The target was a DUF2922 domain-containing protein from Marinilactibacillus, of which the sequence here may represent a single domain. Its binding site lay mostly along strands, with neighbouring loops, and mixed charged side chains with a hydrophobic patch.

Target sequence: MSTTLELRFKTGEGKSKTLGISQPVMGLDSEVVEAAMQKVVDQNMFEKEGVNLFESIKGARYVTRTVDELFETE

Starting binder, an antibody Fv: VH: QVQLQESGGDLVKPGGSLRLSCAASGFTFSSYDMNWVRQAPGKGLEWLSSIDGESGATNYADSVKGRFTISRDNAKNSLYLQMNSLRAEDTAVYYCARDKDPDPWVQILAYWGQGTLVTVSS VL: QSALTQPPSASGSPGQSVTISCTGTSSDDIRYFYVSWYQQHPGKAPKLMIYEDSQRPSGVPDRFSGSKSGNTASLTVSGLQAEDEADYFCSSETFDDELVFGGGTKLTVL

Modelled complex:
Amino acid sequence: MSTTLELRFKTGEGKSKTLGISQPVMGLDSEVVEAAMQKVVDQNMFEKEGVNLFESIKGARYVTRTVDELFETE
Amino acid sequence: QVQLQESGGDLVKPGGSLRLSCAASGFTFSSYDMNWVRQAPGKGLEWLSSIDGESGATNYADSVKGRFTISRDNAKNSLYLQMNSLRAEDTAVYYCARDKDPDPWVQILAYWGQGTLVTVSS
Amino acid sequence: QSALTQPPSASGSPGQSVTISCTGTSSDDIRYFYVSWYQQHPGKAPKLMIYEDSQRPSGVPDRFSGSKSGNTASLTVSGLQAEDEADYFCSSETFDDELVFGGGTKLTVL
């Protein structure tokens, strides 16, 4: 079982940009995640030709993948 | 069945212009982001540009920004690349590609056309 | 000019396993972005083999597997077969708001 925390931002051109955090802290409520993402937005450290990559928050989600193994030889 | 067919590749002199087309079928064209990727002979893949299905928002690689323009006509299920101020290093096979899912969180180029050859030579 | 570093070649014998690496550079760090892998036979369009670091699209055999640790992604081809002889490219989004590809690895099956 593996979980990634996906953080989705809107760029200054209206496109999406997603960061994936491997092995995230589980159980964070939305307000805590949103506050952390807002710090990324407020730092404004990633700009390409006048367009902010992380201009505003669009969403966040945990994505968990599981494997139910039926059999494996050896 | 998803199908993408590029056309418009040709021999063009440096400084010239060329417009590529990509005809799409087998899916709801307006729901998916589309991309152009090129491959110079004997070289690797280079992403050039993308365009959002619904918003029409565009993005460009630095290597082509200001010279190439991506556009789409959702009524005609068609994607275009207008290439201006062509240089010898633009010589490549040009592919159109569709993102895997509508409203993607991540760019994943799941479906590709067969490519069209652009040659820029004196 | 590739943003992601791959070995230019790899080889193995039928039935063996081969691992191809894909490492981000200082300017194109992949630690926080998903990696995809593409297979390309000569004269053909690329085919998506792995997405989101380790996921296989429908129709891709499970002998193709992907992983990522830190700034390095890996594609492993187990049970190597003659048809696996092809070029393999990794790709990722970057902090420069581009999609970038690795330089490619030519896999030879001996």
């Amino acid at each position: 079982m593996s979980t990634t925390l996906e953080l989705r931002f809107k760029t200054g051109e209206g496109k999406s940009k997603t960061l994936g955090i491997s092995q995230p802290v589980m159980g964070l409520d939305s307000e805590v995640v949103e506050a952390a993402m807002q710090k990324v937005v407020d730092q404004n450290m990633f700009e390409k030709e006048g367009v902010n990559l992380f201009e505003s928050i669009k969403g966040a989600r945990y994505v968990t993948r599981t494997v139910d193994e039926l059999f494996e030889t050896e | 069945q998803v199908q993408l067919q590029e056309s418009g590749g040709d021999l063009v002199k440096p400084g010239g212009s060329l417009r590529l087309s990509c005809a799409a079928s087998g899916f709801t064209f307006s729901s998916y982001d589309m991309n152009w990727v090129r491959q110079a002979p004997g070289k690797g893949l280079e992403w050039l540009s993308s365009i959002d299905g619904e918003s029409g928002a565009t993005n460009y690689a630095d290597s082509v920004k200001g010279r190439f323009t991506i556009s789409r006509d959702n009524a005609k299920n068609s994607l275009y690349l207008q290439m201006n101020s062509l240089r010898a290093e633009d010589t490549a096979v040009y592919y159109c590609a569709r993102d895997k899912d509508p409203d993607p969180w991540v760019q994943i180029l799941a479906y590709w056309g067969q490519g069209t050859l652009v040659t820029v030579s004196s | 000019q590739s943003a992601l570093t791959q070995p230019p070649s790899a080889s193995g014998s039928p039935g063996q396993s081969v691992t191809i690496s894909c490492t981000g550079t200082s300017s194109d760090d992949i630690r926080y972005f998903y990696v995809s892998w593409y297979q390309q036979h000569p004269g053909k369009a690329p085919k998506l083999m792995i997405y989101e670091d380790s996921q296989r699209p429908s129709g891709v055999p499970d002998r193709f597997s992907g992983s990522k640790s830190g700034n390095t992604a890996s594609l492993t081809v187990s049970g190597l077969q003659a048809e696996d002889e092809a070029d393999y490219f990794c790709s990722s989004e970057t902090f420069d708001d581009e999609l970038v590809f690795g330089g490619g690895t030519k896999l030879t099956v001996l």

Binder residues carry H: for the heavy chain or L: for the light chain, and target residues have no prefix. Numbering is sequential along each chain and follows no antibody scheme. All structures and binding effects came from a computer model, and none was measured.

In the starting model, CDR-H3 lay against E6, R8 and G59 to R61, while CDR-H2 sat beside K15. CDR-L1 followed the strand from K17 to I21, and CDR-L3 reached from K17 to the loop containing F46 and F54. Each candidate added one mutation to the running best, initially the starting design, and was compared with it.

## Candidate 1: L:F33L

L:F33L, in CDR-L1, came out behind in the prediction. The phenylalanine had rested against K17 and L19, whereas leucine only grazed that strand. Contacts from L:Y32 to I21 and L:F95 to F46 also disappeared, as did the H:D62 salt bridge to K48. The broad ring may have helped seat its neighbours, and it was retained.

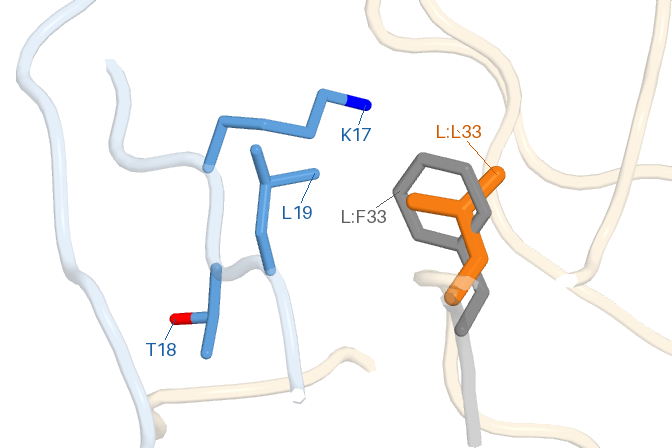
Close-up of L:F33L, with the old side chain in gray, the new one in orange, and target residues K17, T18 and L19 in blue. Dashes in these pictures mark polar contacts in a single prediction; the text goes by what most predictions agree on, which may be fewer bonds.

## Candidate 2: H:D103N

The CDR-H3 mutation H:D103N fell far behind in the prediction and was dropped. Aspartate had formed a salt bridge with R8, but the similarly sized, neutral asparagine found no lasting partner. H:P104 lost its backbone hydrogen bond to R8, and K48 traded its salt bridge with H:D62 for a hydrogen bond with H:N59. The negative charge probably helped anchor the loop.

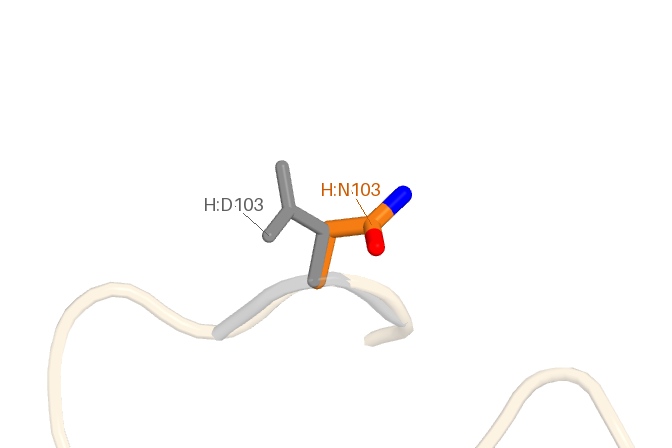
Close-up of H:D103N, with the old binder laid onto the new pose.

## Candidate 3: L:F95L

With L:F95L in CDR-L3, the design came out behind in the prediction, so phenylalanine stayed. Its ring had spanned the hydrophobic patch of L19, F46 and F54. Leucine reached only F54, and the H:D62 salt bridge to K48 was lost. Hydrophobic character alone was apparently insufficient here.

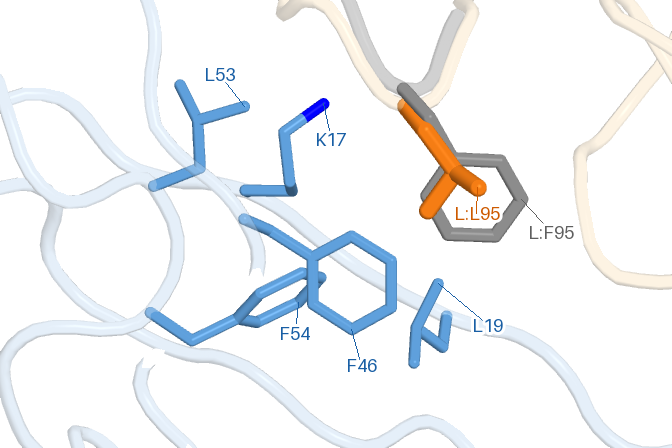
L:F95L is shown with target residues L19, F46 and F54.

## Candidate 4: H:P104V

The prediction put H:P104V, in CDR-H3, far behind the running best, and it was discarded. The proline backbone had hydrogen-bonded to R8. With valine, the model could not place the binder reliably, leaving no new contacts to interpret. Proline restricts backbone rotation, so it may have held the loop in a suitable shape.

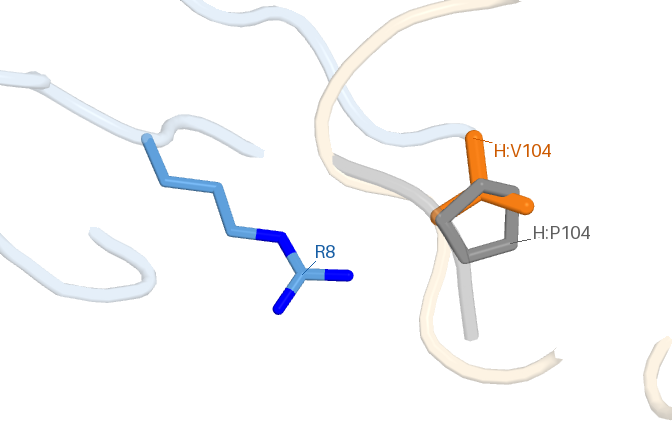
H:P104V is shown beside target residue R8.

## Candidate 5: L:Y34R

L:Y34R, in CDR-L1, came out level in the prediction and was not kept. Tyrosine had leaned against E6 and hydrogen-bonded to it. Arginine formed no salt bridge with that glutamate and merely brushed T4, G20 and S22. Meanwhile, K48 switched from H:D62 to H:N59. Either the tyrosine contacts contributed little or other adjustments offset their loss.

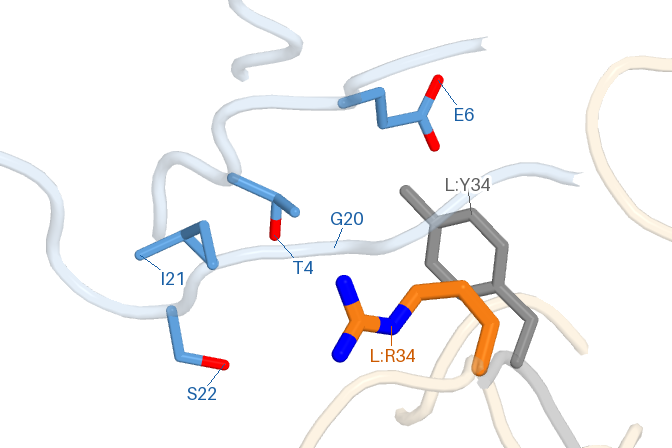
L:Y34R is shown with target residues T4, E6, G20 and S22.

## Candidate 6: H:N59D

H:N59D, in CDR-H2, came out ahead in the prediction and became the running best. Asparagine had only skimmed E13, while aspartate settled against K15. New packing also appeared between H:D52 and K15, L:F33 and T18, and L:E93 and K17. A negative charge plausibly suited the nearby lysine, although H:D59 formed no salt bridge in this model.

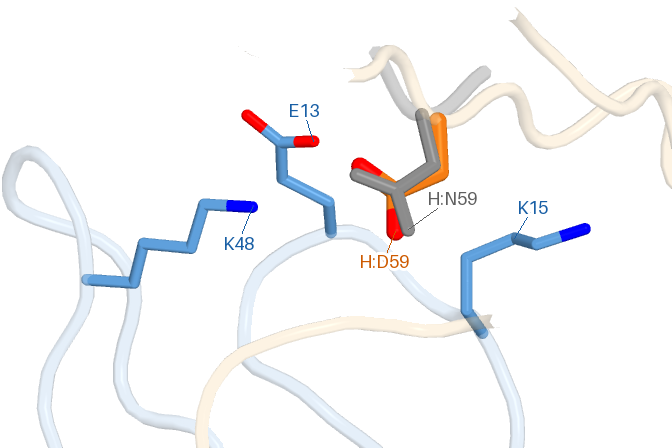
H:N59D is shown with target residues E13, K15 and K48.

## Candidate 7: H:D52L

Also in CDR-H2, H:D52L moved ahead in the prediction and was carried forward with H:N59D. Leucine gave up the aspartate's salt bridge to K15 but stayed against that residue. H:D59 now supplied the bridge, H:Q107 hydrogen-bonded to K15, and H:V106 met T18. Packing from H:A57 to K15 and L:E93 to K17 was lost, along with the H:D62 bridge to K48.

Lysine has a hydrocarbon stem and a charged tip, so a leucine and an aspartate may have complemented it better than neighbouring aspartates that repelled each other.

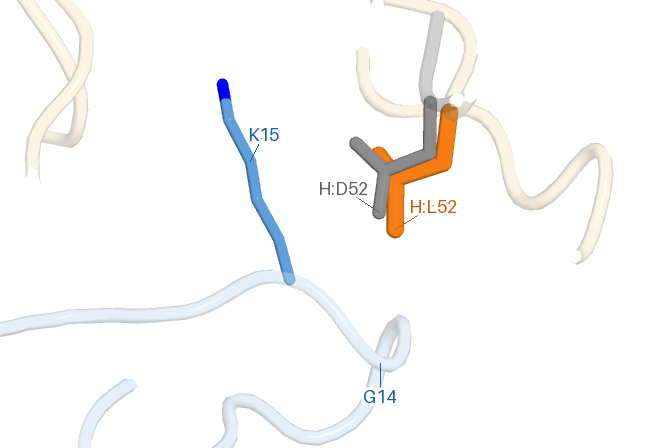
H:D52L is shown beside target residues G14 and K15.

## Candidate 8: L:F33Y

Adding a hydroxyl through L:F33Y left the design behind in the prediction, and the mutation was set aside. Phenylalanine had covered K17, T18 and L19, but tyrosine kept only L19. L:E93 lost its salt bridge to K17 and L:F95 left L19, though H:K65 gained a bridge to E49. Together with the leucine result, this suggested a snug site for an unsubstituted ring.

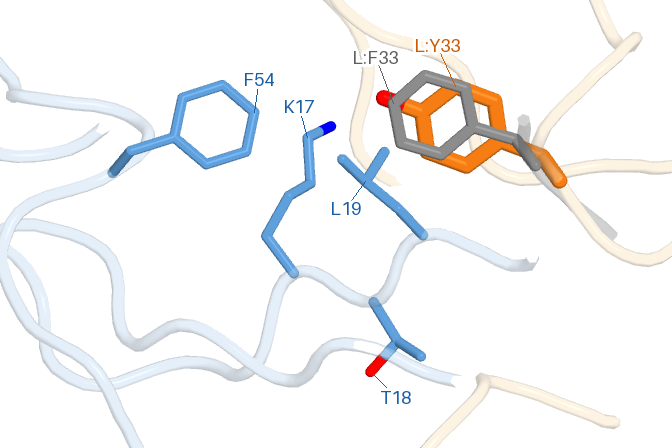
L:F33Y is shown with target residues K17, T18, L19 and F54.

## Candidate 9: L:F95M

L:F95M finished even with the running best in the prediction and was not adopted. Phenylalanine had contacted L19 and F54 in this background, and methionine retained only F54. Leucine had kept the same contact yet fallen behind, so contacts alone did not explain the difference. Methionine's flexibility or the changed background may have mattered.

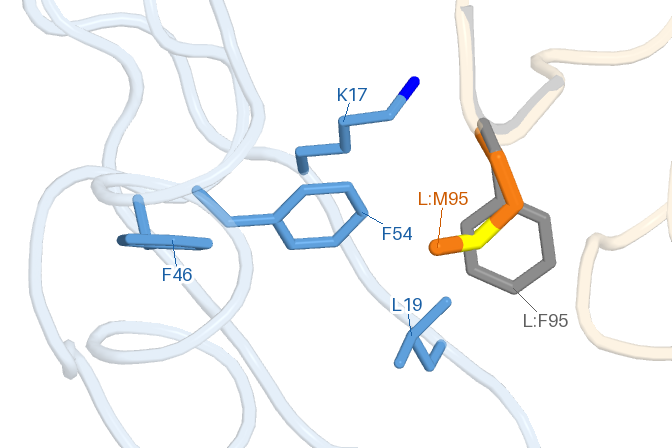
L:F95M is shown near target residues L19, F46 and F54.

## Candidate 10: L:F95Y

Tyrosine at the same position, L:F95Y, came out level in the prediction, leaving the running best unchanged. The new ring lay against F46 and F54 instead of L19 and F54, and L:F33 lost touch with T18. This patch seemed to accommodate a hydroxyl more readily than the site around L:F33 had.

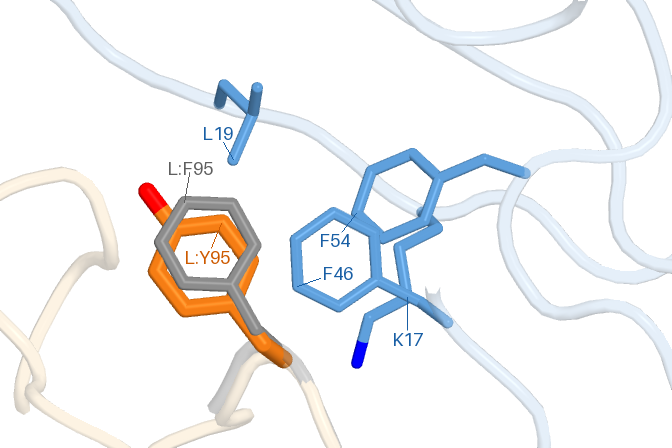
L:F95Y is shown with target residues L19, F46 and F54.

## Candidate 11: L:Y32S

The CDR-L1 mutation L:Y32S came out behind in the prediction and was dropped. Serine preserved the backbone-to-backbone hydrogen bond with G20 but lost the tyrosine's packing against I21. L:F33 also left T18, while L:Q55 gained a hydrogen bond to R65. Since the backbone pairing survived, the setback probably reflected the missing bulk of the ring.

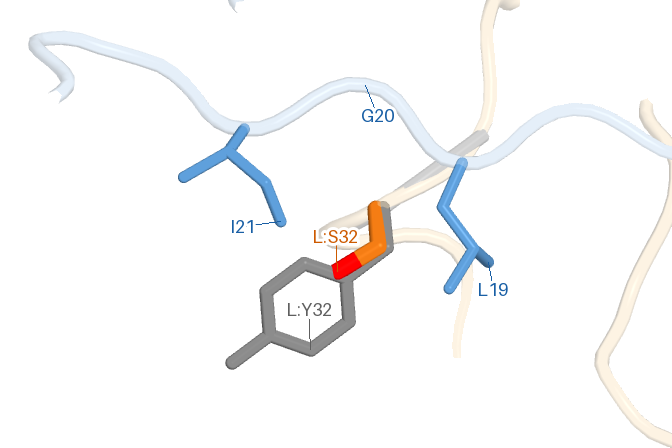
L:Y32S is shown beside target residues L19, G20 and I21.

## Candidate 12: H:T58E

H:T58E, in CDR-H2, landed neither ahead nor behind in the prediction, and threonine remained. Both side chains made only glancing contact with E13. The position was probably too peripheral for the added negative charge to matter much.

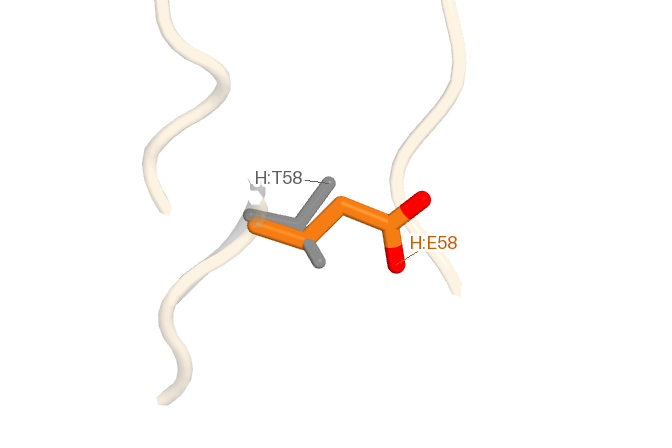
Close-up of H:T58E, with no target residue near enough to be drawn.

## Candidate 13: H:D103N

Tried again with both CDR-H2 mutations present, H:D103N came out behind in the prediction. This time asparagine stayed on R8 through side-chain and backbone hydrogen bonds, which may explain why the setback was smaller. Those neutral bonds apparently could not replace the salt bridge, and aspartate was retained.

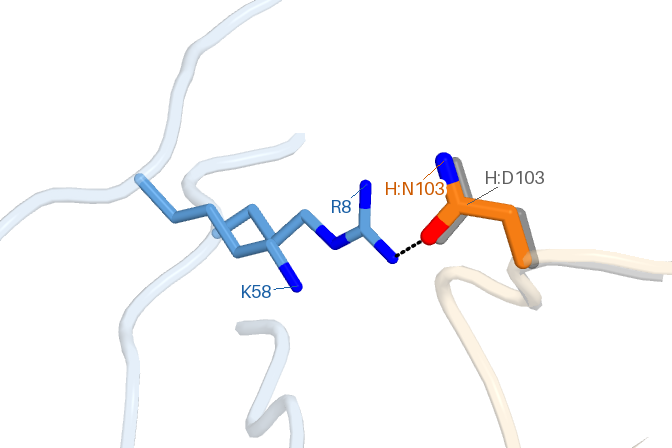
H:D103N is shown with target residues R8 and K58.

## Candidate 14: L:S54D

The prediction placed L:S54D, in CDR-L2, level with the running best, and it was not kept. Neither serine nor aspartate engaged the target consistently, so the new charge presumably had no partner to attract.

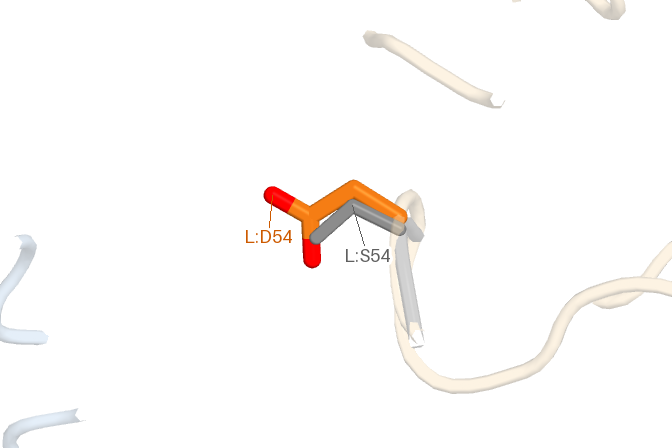
Close-up of L:S54D, with no target residue near enough to be drawn.

## Candidate 15: L:E98Q

Removing a CDR-L3 charge through L:E98Q left the design level in the prediction, so glutamate stayed. Glutamine lay against L53 as glutamate had, and H:D62 regained its salt bridge to K48. In this background, the contact seemed to need only a side chain of similar shape.

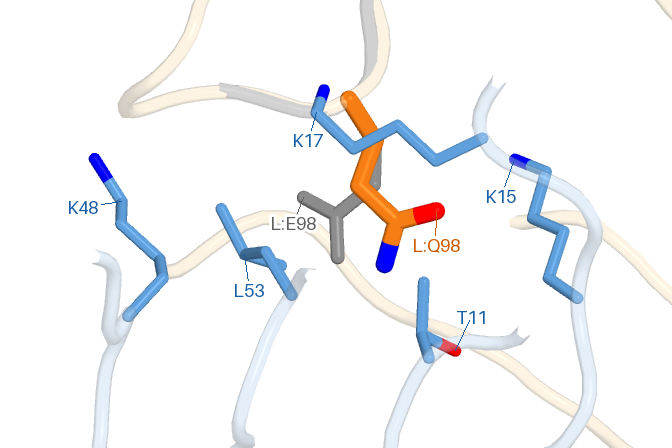
L:E98Q is shown with target residues K15, K17, K48 and L53.

## Candidate 16: H:V106T

H:V106T, in CDR-H3, came out about even in the prediction and was not adopted. Valine had pressed against T18, while the similarly shaped but more polar threonine hardly reached it. H:D103 gained a salt bridge to K58, which may have balanced the looser packing.

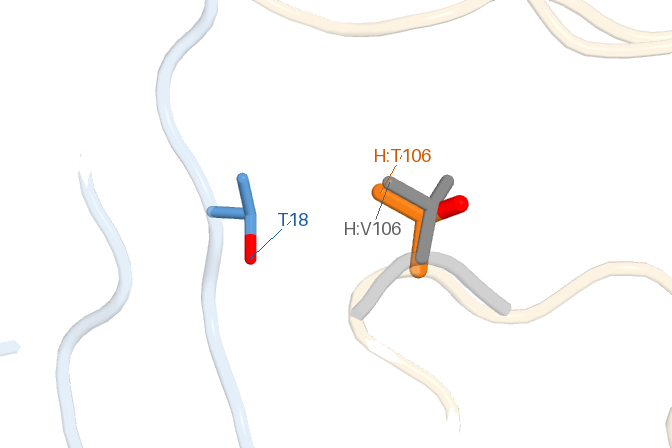
H:V106T is shown beside target residue T18.

## Candidate 17: L:E93D

Shortening a CDR-L3 side chain through L:E93D put the design ahead in the prediction, making it the running best. Aspartate kept the salt bridge to K17 and also nestled against that lysine, while L:E98 gained a salt bridge to K15. The same charge on a side chain one methylene shorter probably let the loop fit the strand more closely.

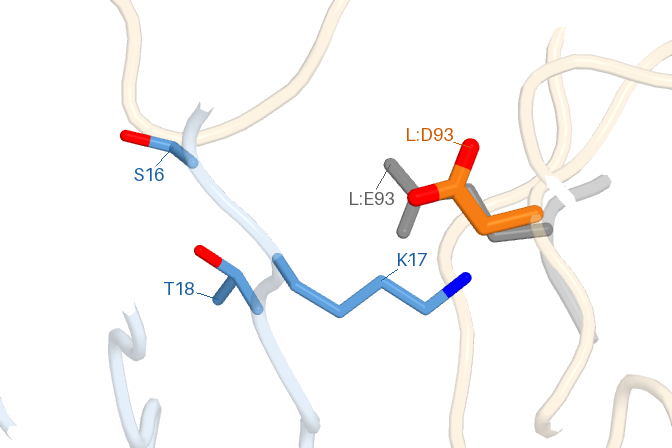
L:E93D is shown with target residues S16, K17 and T18.

## Candidate 18: L:F95I

L:F95I came out behind in the prediction and was discarded. Isoleucine held F46 and F54 but lost L19. The H:D103 backbone hydrogen bond to R8 also disappeared, as did packing from L:Y32 to I21 and L:D93 to K17. Methionine and tyrosine had lost L19 without penalty, so a likelier explanation was that branched aliphatic side chains fitted this patch poorly.

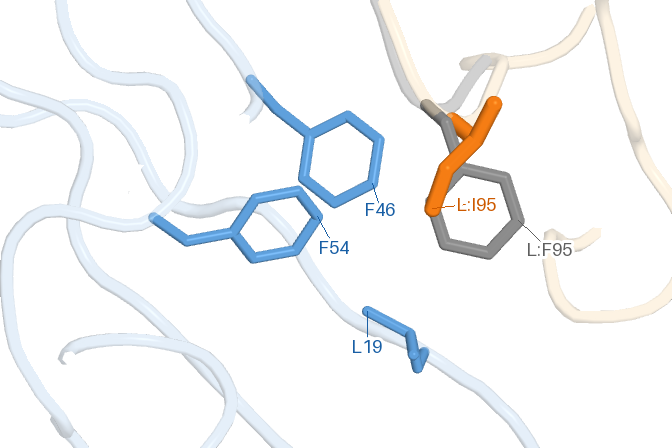
L:F95I is shown among target residues L19, F46 and F54.

## The resulting design

The overall best was candidate 17, which carried H:N59D, H:D52L and L:E93D. It came out far ahead of the starting design in the prediction, with a confidently modelled interface.

Final sequence: VH: QVQLQESGGDLVKPGGSLRLSCAASGFTFSSYDMNWVRQAPGKGLEWLSSILGESGATDYADSVKGRFTISRDNAKNSLYLQMNSLRAEDTAVYYCARDKDPDPWVQILAYWGQGTLVTVSS VL: QSALTQPPSASGSPGQSVTISCTGTSSDDIRYFYVSWYQQHPGKAPKLMIYEDSQRPSGVPDRFSGSKSGNTASLTVSGLQAEDEADYFCSSDTFDDELVFGGGTKLTVL

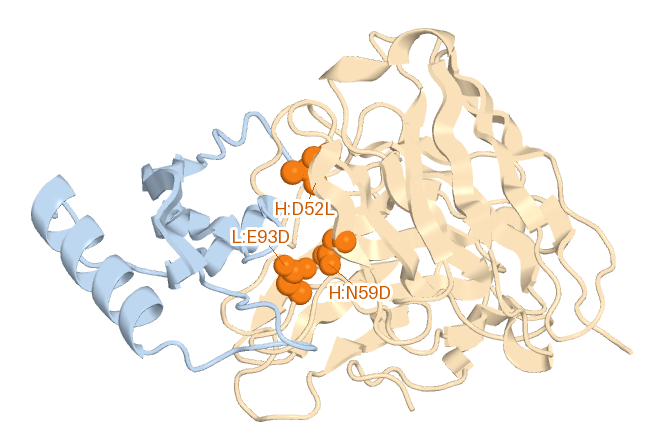
The whole final complex, with the target in pale blue, the binder in pale orange and the side chains that differ from the start as orange spheres.

## What this target wanted from a binder

The predictions favored short acidic side chains facing the target's basic residues: H:D103 at R8 and K58, H:D59 at K15, and L:D93 at K17. Once H:D59 was present, they preferred nonpolar H:L52 to another aspartate beside K15. They also favored proline at H:P104. Its neighbour H:W105 lay across E6, R8 and G59 to R61, but was never mutated, so its contribution remained untested.

On the light chain, the predictions favored aromatic packing, with L:Y32 against I21, L:F33 along K17 to L19, and L:F95 over L19, F46 and F54. The last of these also tolerated tyrosine or methionine.

The changes to avoid were neutralizing H:D103, replacing H:P104 with valine, shrinking L:Y32 to serine, exchanging L:F33 for leucine or tyrosine, and exchanging L:F95 for leucine or isoleucine. Extra acids at the margins brought no gain. Predicted binding improved where side chains matched both the charge and the shape of K15 and K17.